The starting design is a 75-residue helical minibinder that rests its second helix against an HMG box domain-containing protein from Diversispora. All structures and binding effects described here are computed predictions, not measurements.

Target sequence: MDLQTRANNLLINLNIHPPPNIENVINSKNFKKSSRRHGNYTGFKLLRFNVANKSKLLGENNPFIISKISNFLWENSTKREKSEYIDLAKRIKALLRNKKMTIP

Starting binder sequence: NEEEELEREIEELRREYERVQNEISRIARAIEALSGSGSEEKKALKREKDRLFNEAMKIKIRLQRRKRELAEAQQ

Predicted structure:
């Protein structure tokens, strides 16, 4: 199955608005691993994180496919929808700074 | 009212999505009819199918958005 067909199958099954709860993000294993590598999150990175998690549940782990879908979904999101992810990123940054959270 | 307008837009988007999906199916059958024949014609049909699929997904995204807005208006 080629990469385009795999990406199409994911797009049919994904609904990533609204973003996930802040607790679900900060307590996830994949977020804790990613946060150890860089401390900055943008709205797009959180959308990509949500896409990656849902794609994994559907059996897709290819990072190029996940990035392609994330770009498409971000490009087709409204200002409000993007703002929800951007606001989530701001809340996460504030939480991590205030608690000095080190995610193993 | 706002709810009635959203319901009309949702139905219009459903019909548009259905029309695009029917066209994708017609192209998929045309591709199958060309099995084992000239790769250029088959490639062109595959590109058109991909273009239509992207259109369908944009419609799906708009449909999901309107449904969320309807749910919010009903709160």
């Amino acid at each position: 199955m080629d990469l385009q067909t795999r990406a199409n199958n994911l797009l049919i099954n994904l609904n990533i608005h609204p973003p996930p709860n802040i607790e679900n993000v900060i307590n996830s294993k994949n977020f804790k691993k990613s946060s150890r590598r860089h401390g900055n999150y943008t709205g797009f990175k959180l959308l990509r994180f949500n896409v990656a998690n849902k794609s994994k549940l559907l059996g897709e782990n290819n990072p190029f496919i996940i990035s392609k879908i994330s770009n498409f979904l971000w490009e087709n999101s409204t200002k409000r929808e993007k703002s929800e992810y951007i606001d989530l990123a701001k809340r996460i940054k504030a939480l991590l700074r205030n608690k000095k959270m080190t995610i193993p | 009212n706002e709810e009635e307008e959203l319901e009309r837009e949702i139905e219009e988007l459903r019909r548009e999505y259905e029309r695009v999906q029917n066209e994708i199916s017609r192209i998929a059958r045309a591709i199958e009819a060309l099995s084992g024949s000239g790769s250029e014609e088959k490639k062109a049909l595959k590109r058109e199918k991909d273009r239509l699929f992207n259109e369908a997904m944009k419609i799906k995204i708009r449909l999901q958005r309107r449904k969320r807005e309807l749910a919010e208006a009903q709160q």

The binder's Phe53, Met57 and Ile61 cover a largely hydrophobic patch that includes target Leu11, Ile12, Phe72 and Leu73. Further along, binder Arg65, Arg68 and Glu72 form salt bridges with target Glu81, Glu84 and Arg80, respectively. Each binder mutant is made from, and compared with, the best design so far, called the incumbent.

Does D50V/K58P raise binding?

Prediction: It doesn't; it lowers it sharply. Binder Asp50 only grazes target Gln4, but binder Lys58 lies against target Phe72 and Asn76. The mutant has no reliable pose, plausibly because proline, lacking a backbone NH, disrupts the binding helix.

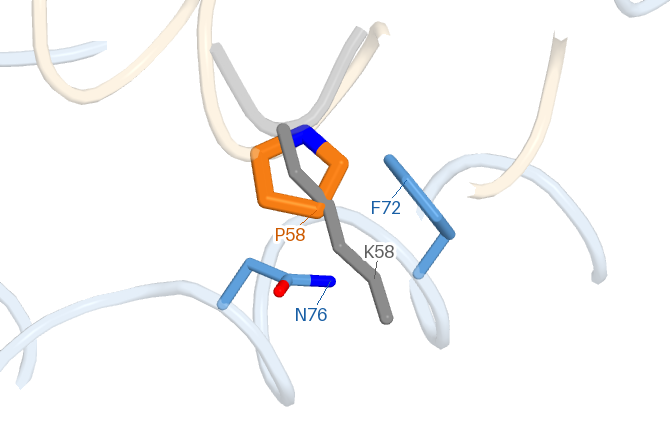
K58P overlaid on the incumbent's pose near target Phe72 and Asn76, with the old side chain gray, the new one orange and target residues blue. Dashes in these pictures mark polar contacts in a single prediction; only those that persist from model to model count as bonds in the text.

What does F53L/R65A do to binding?

Prediction: It severely impairs binding. Binder Phe53 covers target Asn8, Leu11 and Ile12. Binder Arg65 hydrogen-bonds to the target's Asn76 backbone, touches Thr78 and pairs with Glu81. Alanine cannot supply those polar interactions, leucine offers less surface, and the mutant cannot be placed confidently.

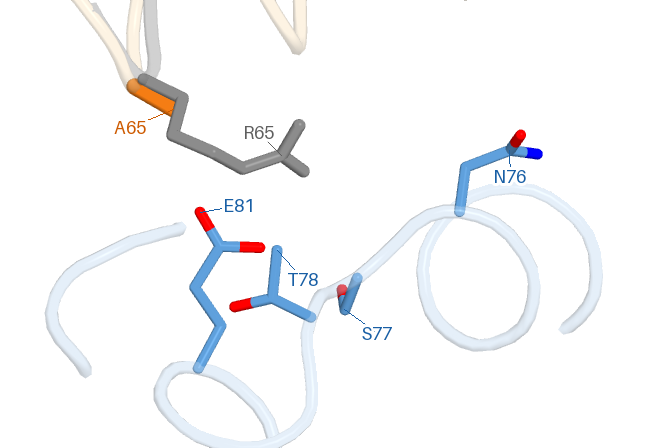
R65A overlaid on the incumbent's pose, with target Asn76, Thr78 and Glu81.

Is R68Q/E72W expected to increase affinity?

Prediction: No; a large decrease is expected. The mutations remove the charges that pair with target Glu84 and Arg80. No dependable pose emerges, suggesting that one or both salt bridges help position the helix.

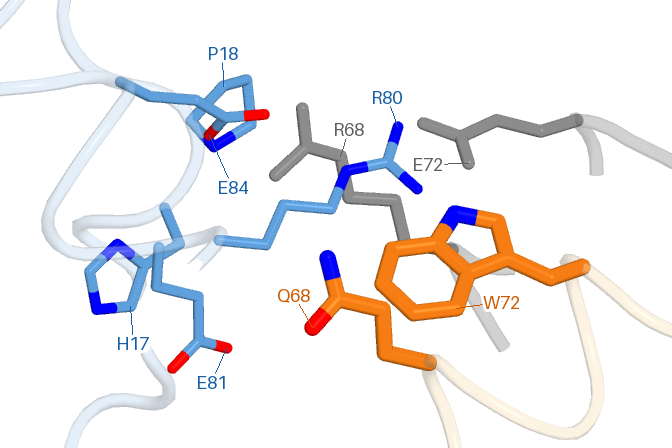
R68Q/E72W with target Pro18, Arg80 and Glu84.

How does A56H/K60H affect binding strength?

Prediction: Binding strength increases. Binder Lys60 hydrogen-bonds to the backbone of target Ile12; the histidine replacing it bonds to the backbones of target Leu11 and Leu14 and rests against Leu11 and Ile12. Binder His56 brushes target Asn8 and Ile12, where alanine has no lasting contact. Neighboring contacts rearrange too, so the fit of binder His60 is only a likely explanation. This mutant becomes the incumbent.

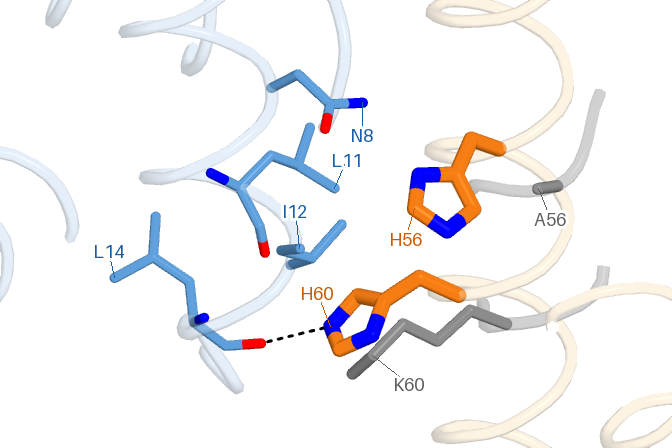
A56H/K60H with target Asn8, Leu11, Ile12 and Leu14.

Which way does affinity move with R65I/R68D?

Prediction: Steeply downward. Both arginine salt bridges disappear, neither replacement holds a contact, and the binder shifts. Aspartate probably suits the nearby target glutamates poorly. New contacts, including one between binder Asp50 and target Lys68, do not compensate.

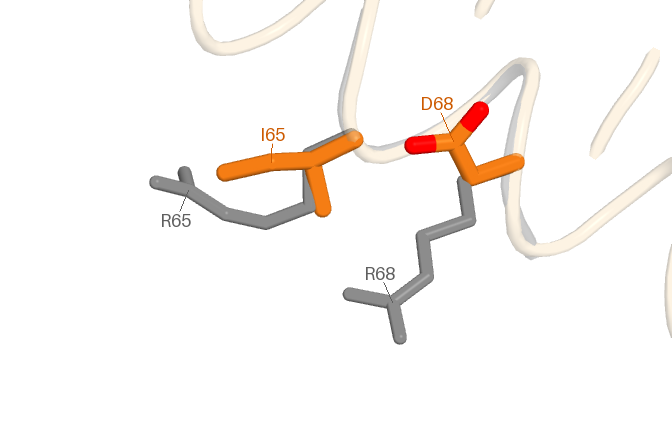
R65I/R68D, with the incumbent laid onto the mutant's pose.

Does H56S/R68N strengthen binding?

Prediction: It doesn't; it weakens it greatly. Binder Ser56 gains a hydrogen bond to target Asn8, but binder Asn68 only skims target His17, giving up arginine's contacts with target Pro18 and Glu84. Binder His60 also loses its bond to target Leu14. These losses appear to outweigh the gain.

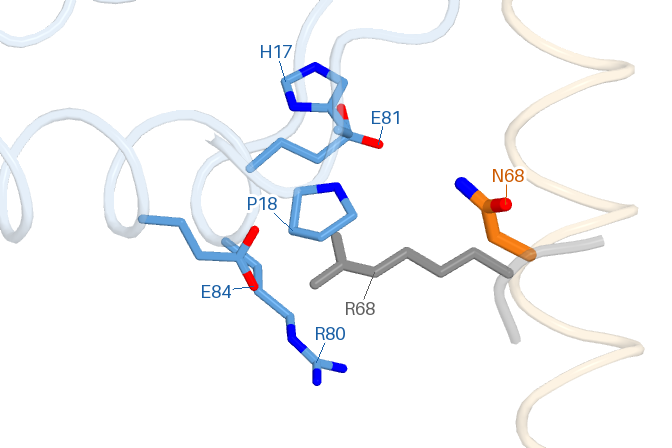
R68N with target His17, Pro18 and Glu84.

What effect does D50F/I61L have on binding?

Prediction: It impairs binding. Binder Phe50 settles against target Gln4, while binder Leu61 keeps isoleucine's contacts with target Phe72, Leu73 and Asn76 but misses Leu11. Side-chain shape may therefore matter here, beyond hydrophobicity.

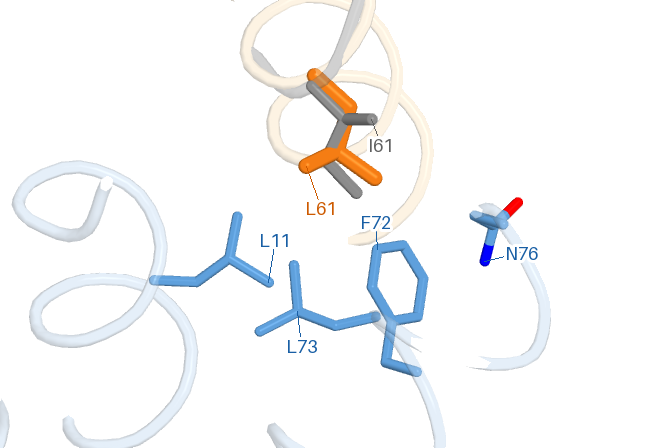
I61L with target Leu11, Phe72, Leu73 and Asn76.

Should Y17F/E18A increase affinity?

Prediction: Yes, an increase is expected. In the binder's first helix, Tyr17 hardly reaches target Ile12, whereas phenylalanine packs against it; dropping the hydroxyl plausibly suits this nonpolar neighbor. Binder position 18 has no stable target contact before or after, and binder His60 adds a bond to the target's Ile12 backbone. Neither mutation is tested alone, and both carry forward into the new incumbent.

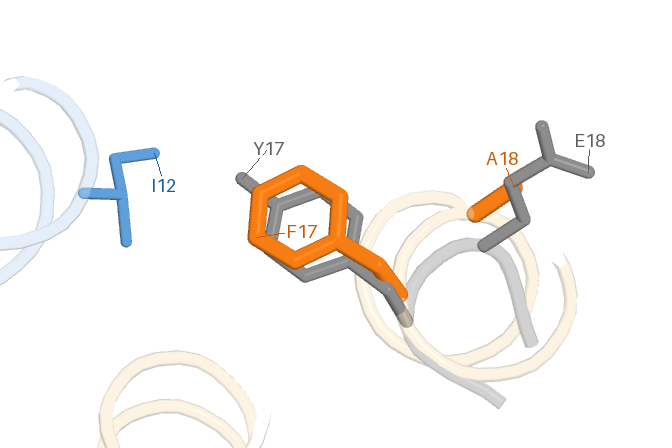
Y17F/E18A with target Ile12.

What is the impact of D50S/H56W on binding strength?

Prediction: Binding strength decreases. The incumbent's His56 now hydrogen-bonds to target Asn8 and touches Ile12; tryptophan keeps only the latter contact. Binder Ser50 leaves the target untouched, and binder Phe53 loses target Gln4 and Thr5, perhaps because the bulky indole disturbs local packing.

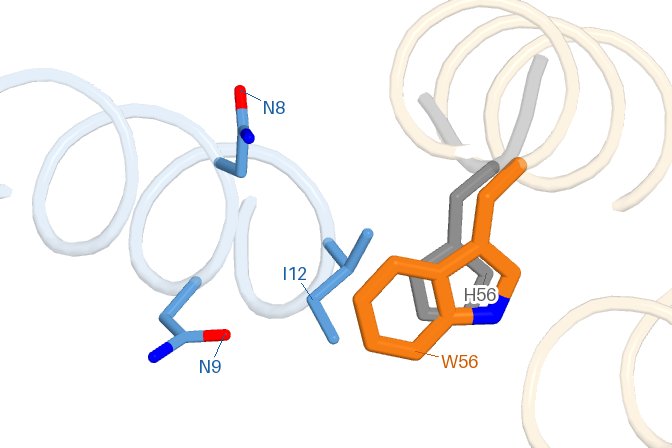
H56W with target Asn8, Asn9 and Ile12.

In which direction does R65K/R68N move affinity?

Prediction: Far downward. The mutant has no trustworthy pose. Lysine preserves the charge facing target Glu81 but lacks arginine's hydrogen-bonding geometry, while asparagine cannot form a salt bridge with target Glu84. Either change could be responsible.

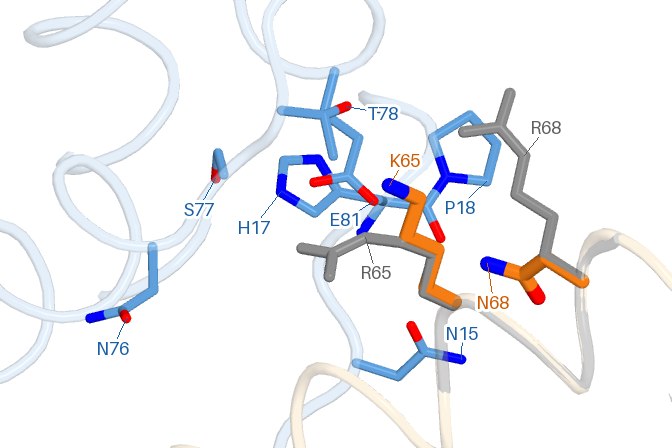
R65K/R68N overlaid on the incumbent's pose, with target Pro18, Asn76, Thr78 and Glu81.

Does F53Y/N54F improve binding?

Prediction: It doesn't; binding is about flat. Binder Tyr53 retains the packing on target Gln4, Thr5 and Asn8 and adds a hydrogen bond to Thr5. Binder Phe54 meets target Phe72 more fully than asparagine does. However, binder His56 loses its bond to target Asn8, possibly offsetting the gains. The incumbent stays.

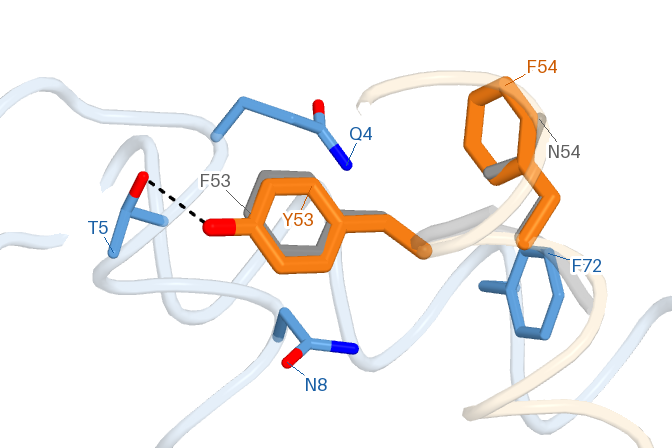
F53Y/N54F with target Gln4, Thr5, Asn8 and Phe72.

What does F17M/R65E do to binding?

Prediction: It greatly impairs binding. Binder Met17 gives up target Ile12 and merely brushes Asn8, while binder Glu65 keeps none of arginine's contacts. The pose shifts, consistent with repulsion from target Glu81.

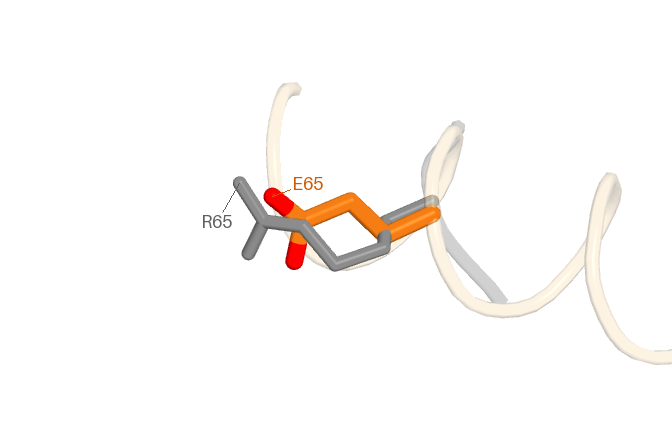
R65E, with the incumbent laid onto the mutant's pose.

Is K49R/R65N expected to raise affinity?

Prediction: No; a large drop is expected. Binder Lys49 scarcely touches target Thr5, and arginine conserves its charge. The mutant's placement is uncertain, but the likelier cause is binder Asn65, short and neutral where arginine reaches target Glu81.

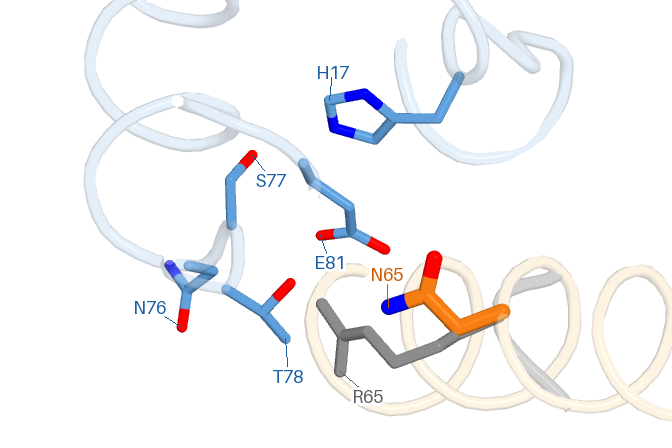
R65N overlaid on the incumbent's pose, with target Asn76, Thr78 and Glu81.

How does binding strength respond to F17I/R65Y?

Prediction: It decreases. Binder Ile17 loses target Ile12, and binder His60 loses its bonds to target Leu11 and Leu14. Binder Tyr65 lacks arginine's hydrogen bond and salt bridge but lies against target Thr78, Arg80 and Glu81, which may cushion the loss.

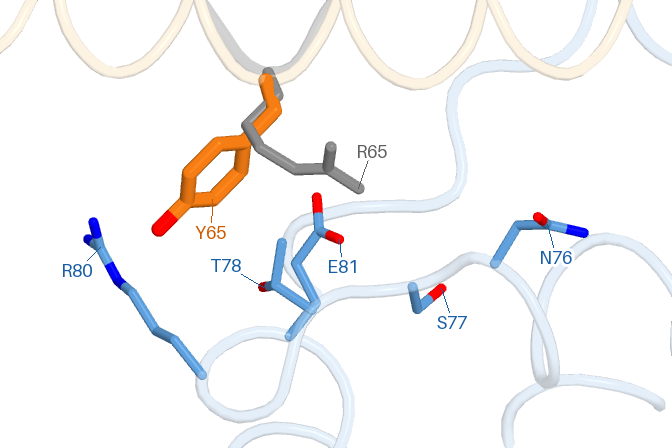
R65Y with target Asn76, Thr78, Arg80 and Glu81.

Where does affinity go with F53Q/N54T?

Prediction: Nowhere much; it stays about level. Binder Gln53 still packs against target Gln4 and Asn8 and hydrogen-bonds to Thr5, while binder Thr54 rests on target Phe72. This polar edge seems to accept hydrogen bonding in place of an aromatic ring. Neither mutation is kept.

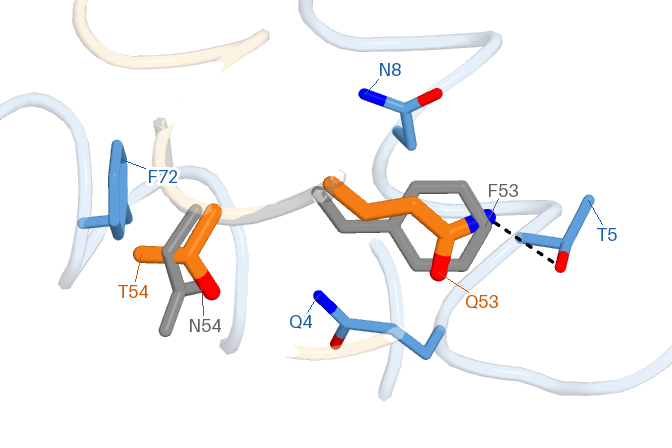
F53Q/N54T with target Gln4, Thr5, Asn8 and Phe72.

Does H56L/Q64N raise binding?

Prediction: It doesn't; it lowers it. Binder Asn64 touches target Asn15 as glutamine does. Binder Leu56, however, loses the hydrogen bond to target Asn8 and only grazes Ile12, making it the likelier cause. Binder Phe53 and Ile61 also shed contacts.

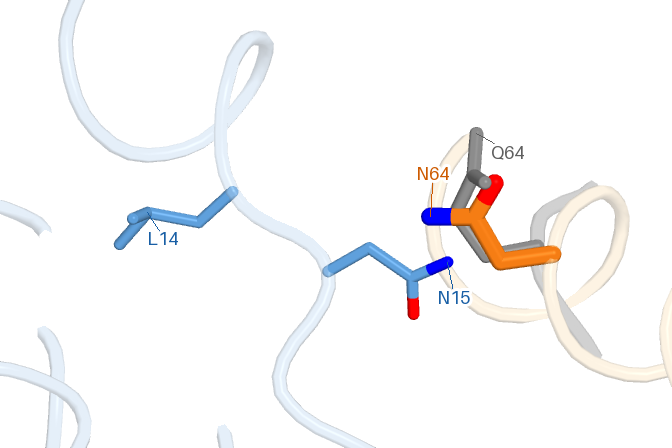
Q64N with target Leu14 and Asn15.

What happens to binding with D50Q/I61T?

Prediction: It is severely impaired. Binder Asp50 is peripheral, whereas binder Ile61 nestles among target Leu11, Phe72 and Leu73. No convincing pose is found, probably because the smaller, polar threonine fills this hydrophobic site poorly.

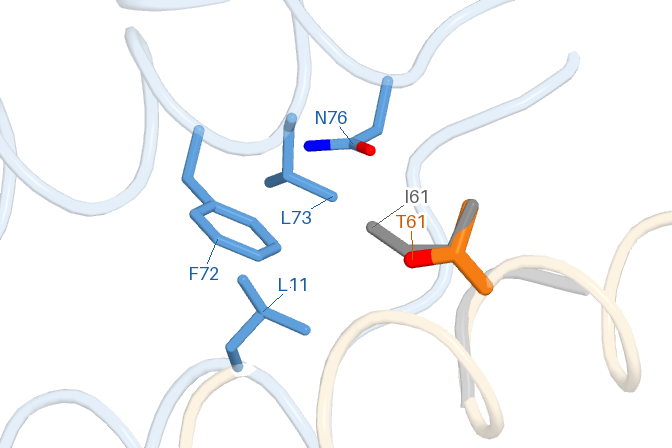
I61T overlaid on the incumbent's pose, with target Leu11, Phe72, Leu73 and Asn76.

Should R19A/F53I improve affinity?

Prediction: No; essentially no change is expected. Binder position 19 has no lasting target contact either way. Binder Ile53 keeps target Gln4 and Asn8 but loses Thr5, which gains a hydrogen bond from binder Lys49, perhaps in compensation. The incumbent stays.

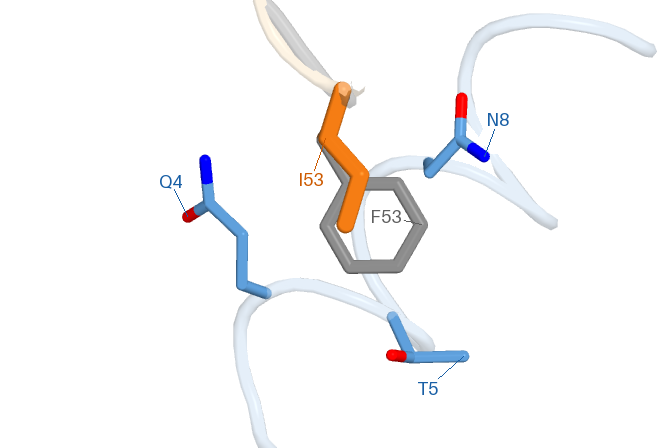
F53I with target Gln4, Thr5 and Asn8.

What impact does M57Y/R68N have on binding strength?

Prediction: Binding strength falls sharply. Binder Met57 fits among target Asn8, Leu11 and Phe72, where a rigid tyrosine may be crowded, and R68N again removes the partner of target Glu84. With no reliable pose, the contacts cannot separate these explanations.

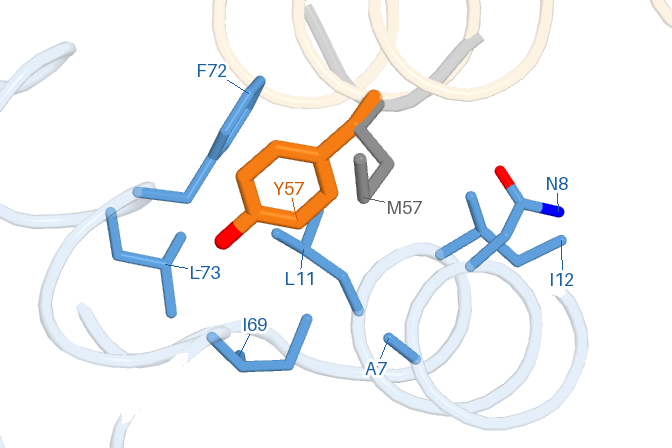
M57Y overlaid on the incumbent's pose, with target Asn8, Leu11 and Phe72.

The best design overall carries Y17F/E18A/A56H/K60H and is predicted to bind far better than the starting design.

Final binder sequence: NEEEELEREIEELRREFARVQNEISRIARAIEALSGSGSEEKKALKREKDRLFNEHMKIHIRLQRRKRELAEAQQ

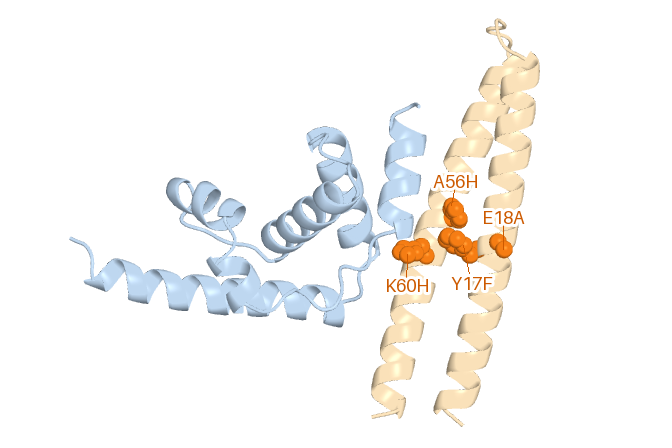
The final complex, with the target pale blue, the binder pale orange and the side chains changed by Y17F/E18A/A56H/K60H as orange spheres.

For this target, the predictions favor a closely fitted hydrophobic center: binder Met57 and Ile61 against target Leu11 and Phe72, and binder Phe17 against target Ile12. Beside it, they favor compact side chains that both pack and hydrogen-bond, with binder His56 at target Asn8 and binder His60 at the backbones of target Leu11, Ile12 and Leu14. They also favor long, positive Arg65 and Arg68 on the binder, facing target Glu81 and Glu84. Every mutant replacing either arginine fares worse, although mutations always come in pairs, so individual roles remain inferences.

Binder position 53 appears tolerant, accepting aromatic, aliphatic or polar side chains without a clear gain. The predictions argue against proline within the binding helix, leucine or threonine at binder position 61, tryptophan or leucine at 56, and above all short, neutral or acidic replacements for the two arginines.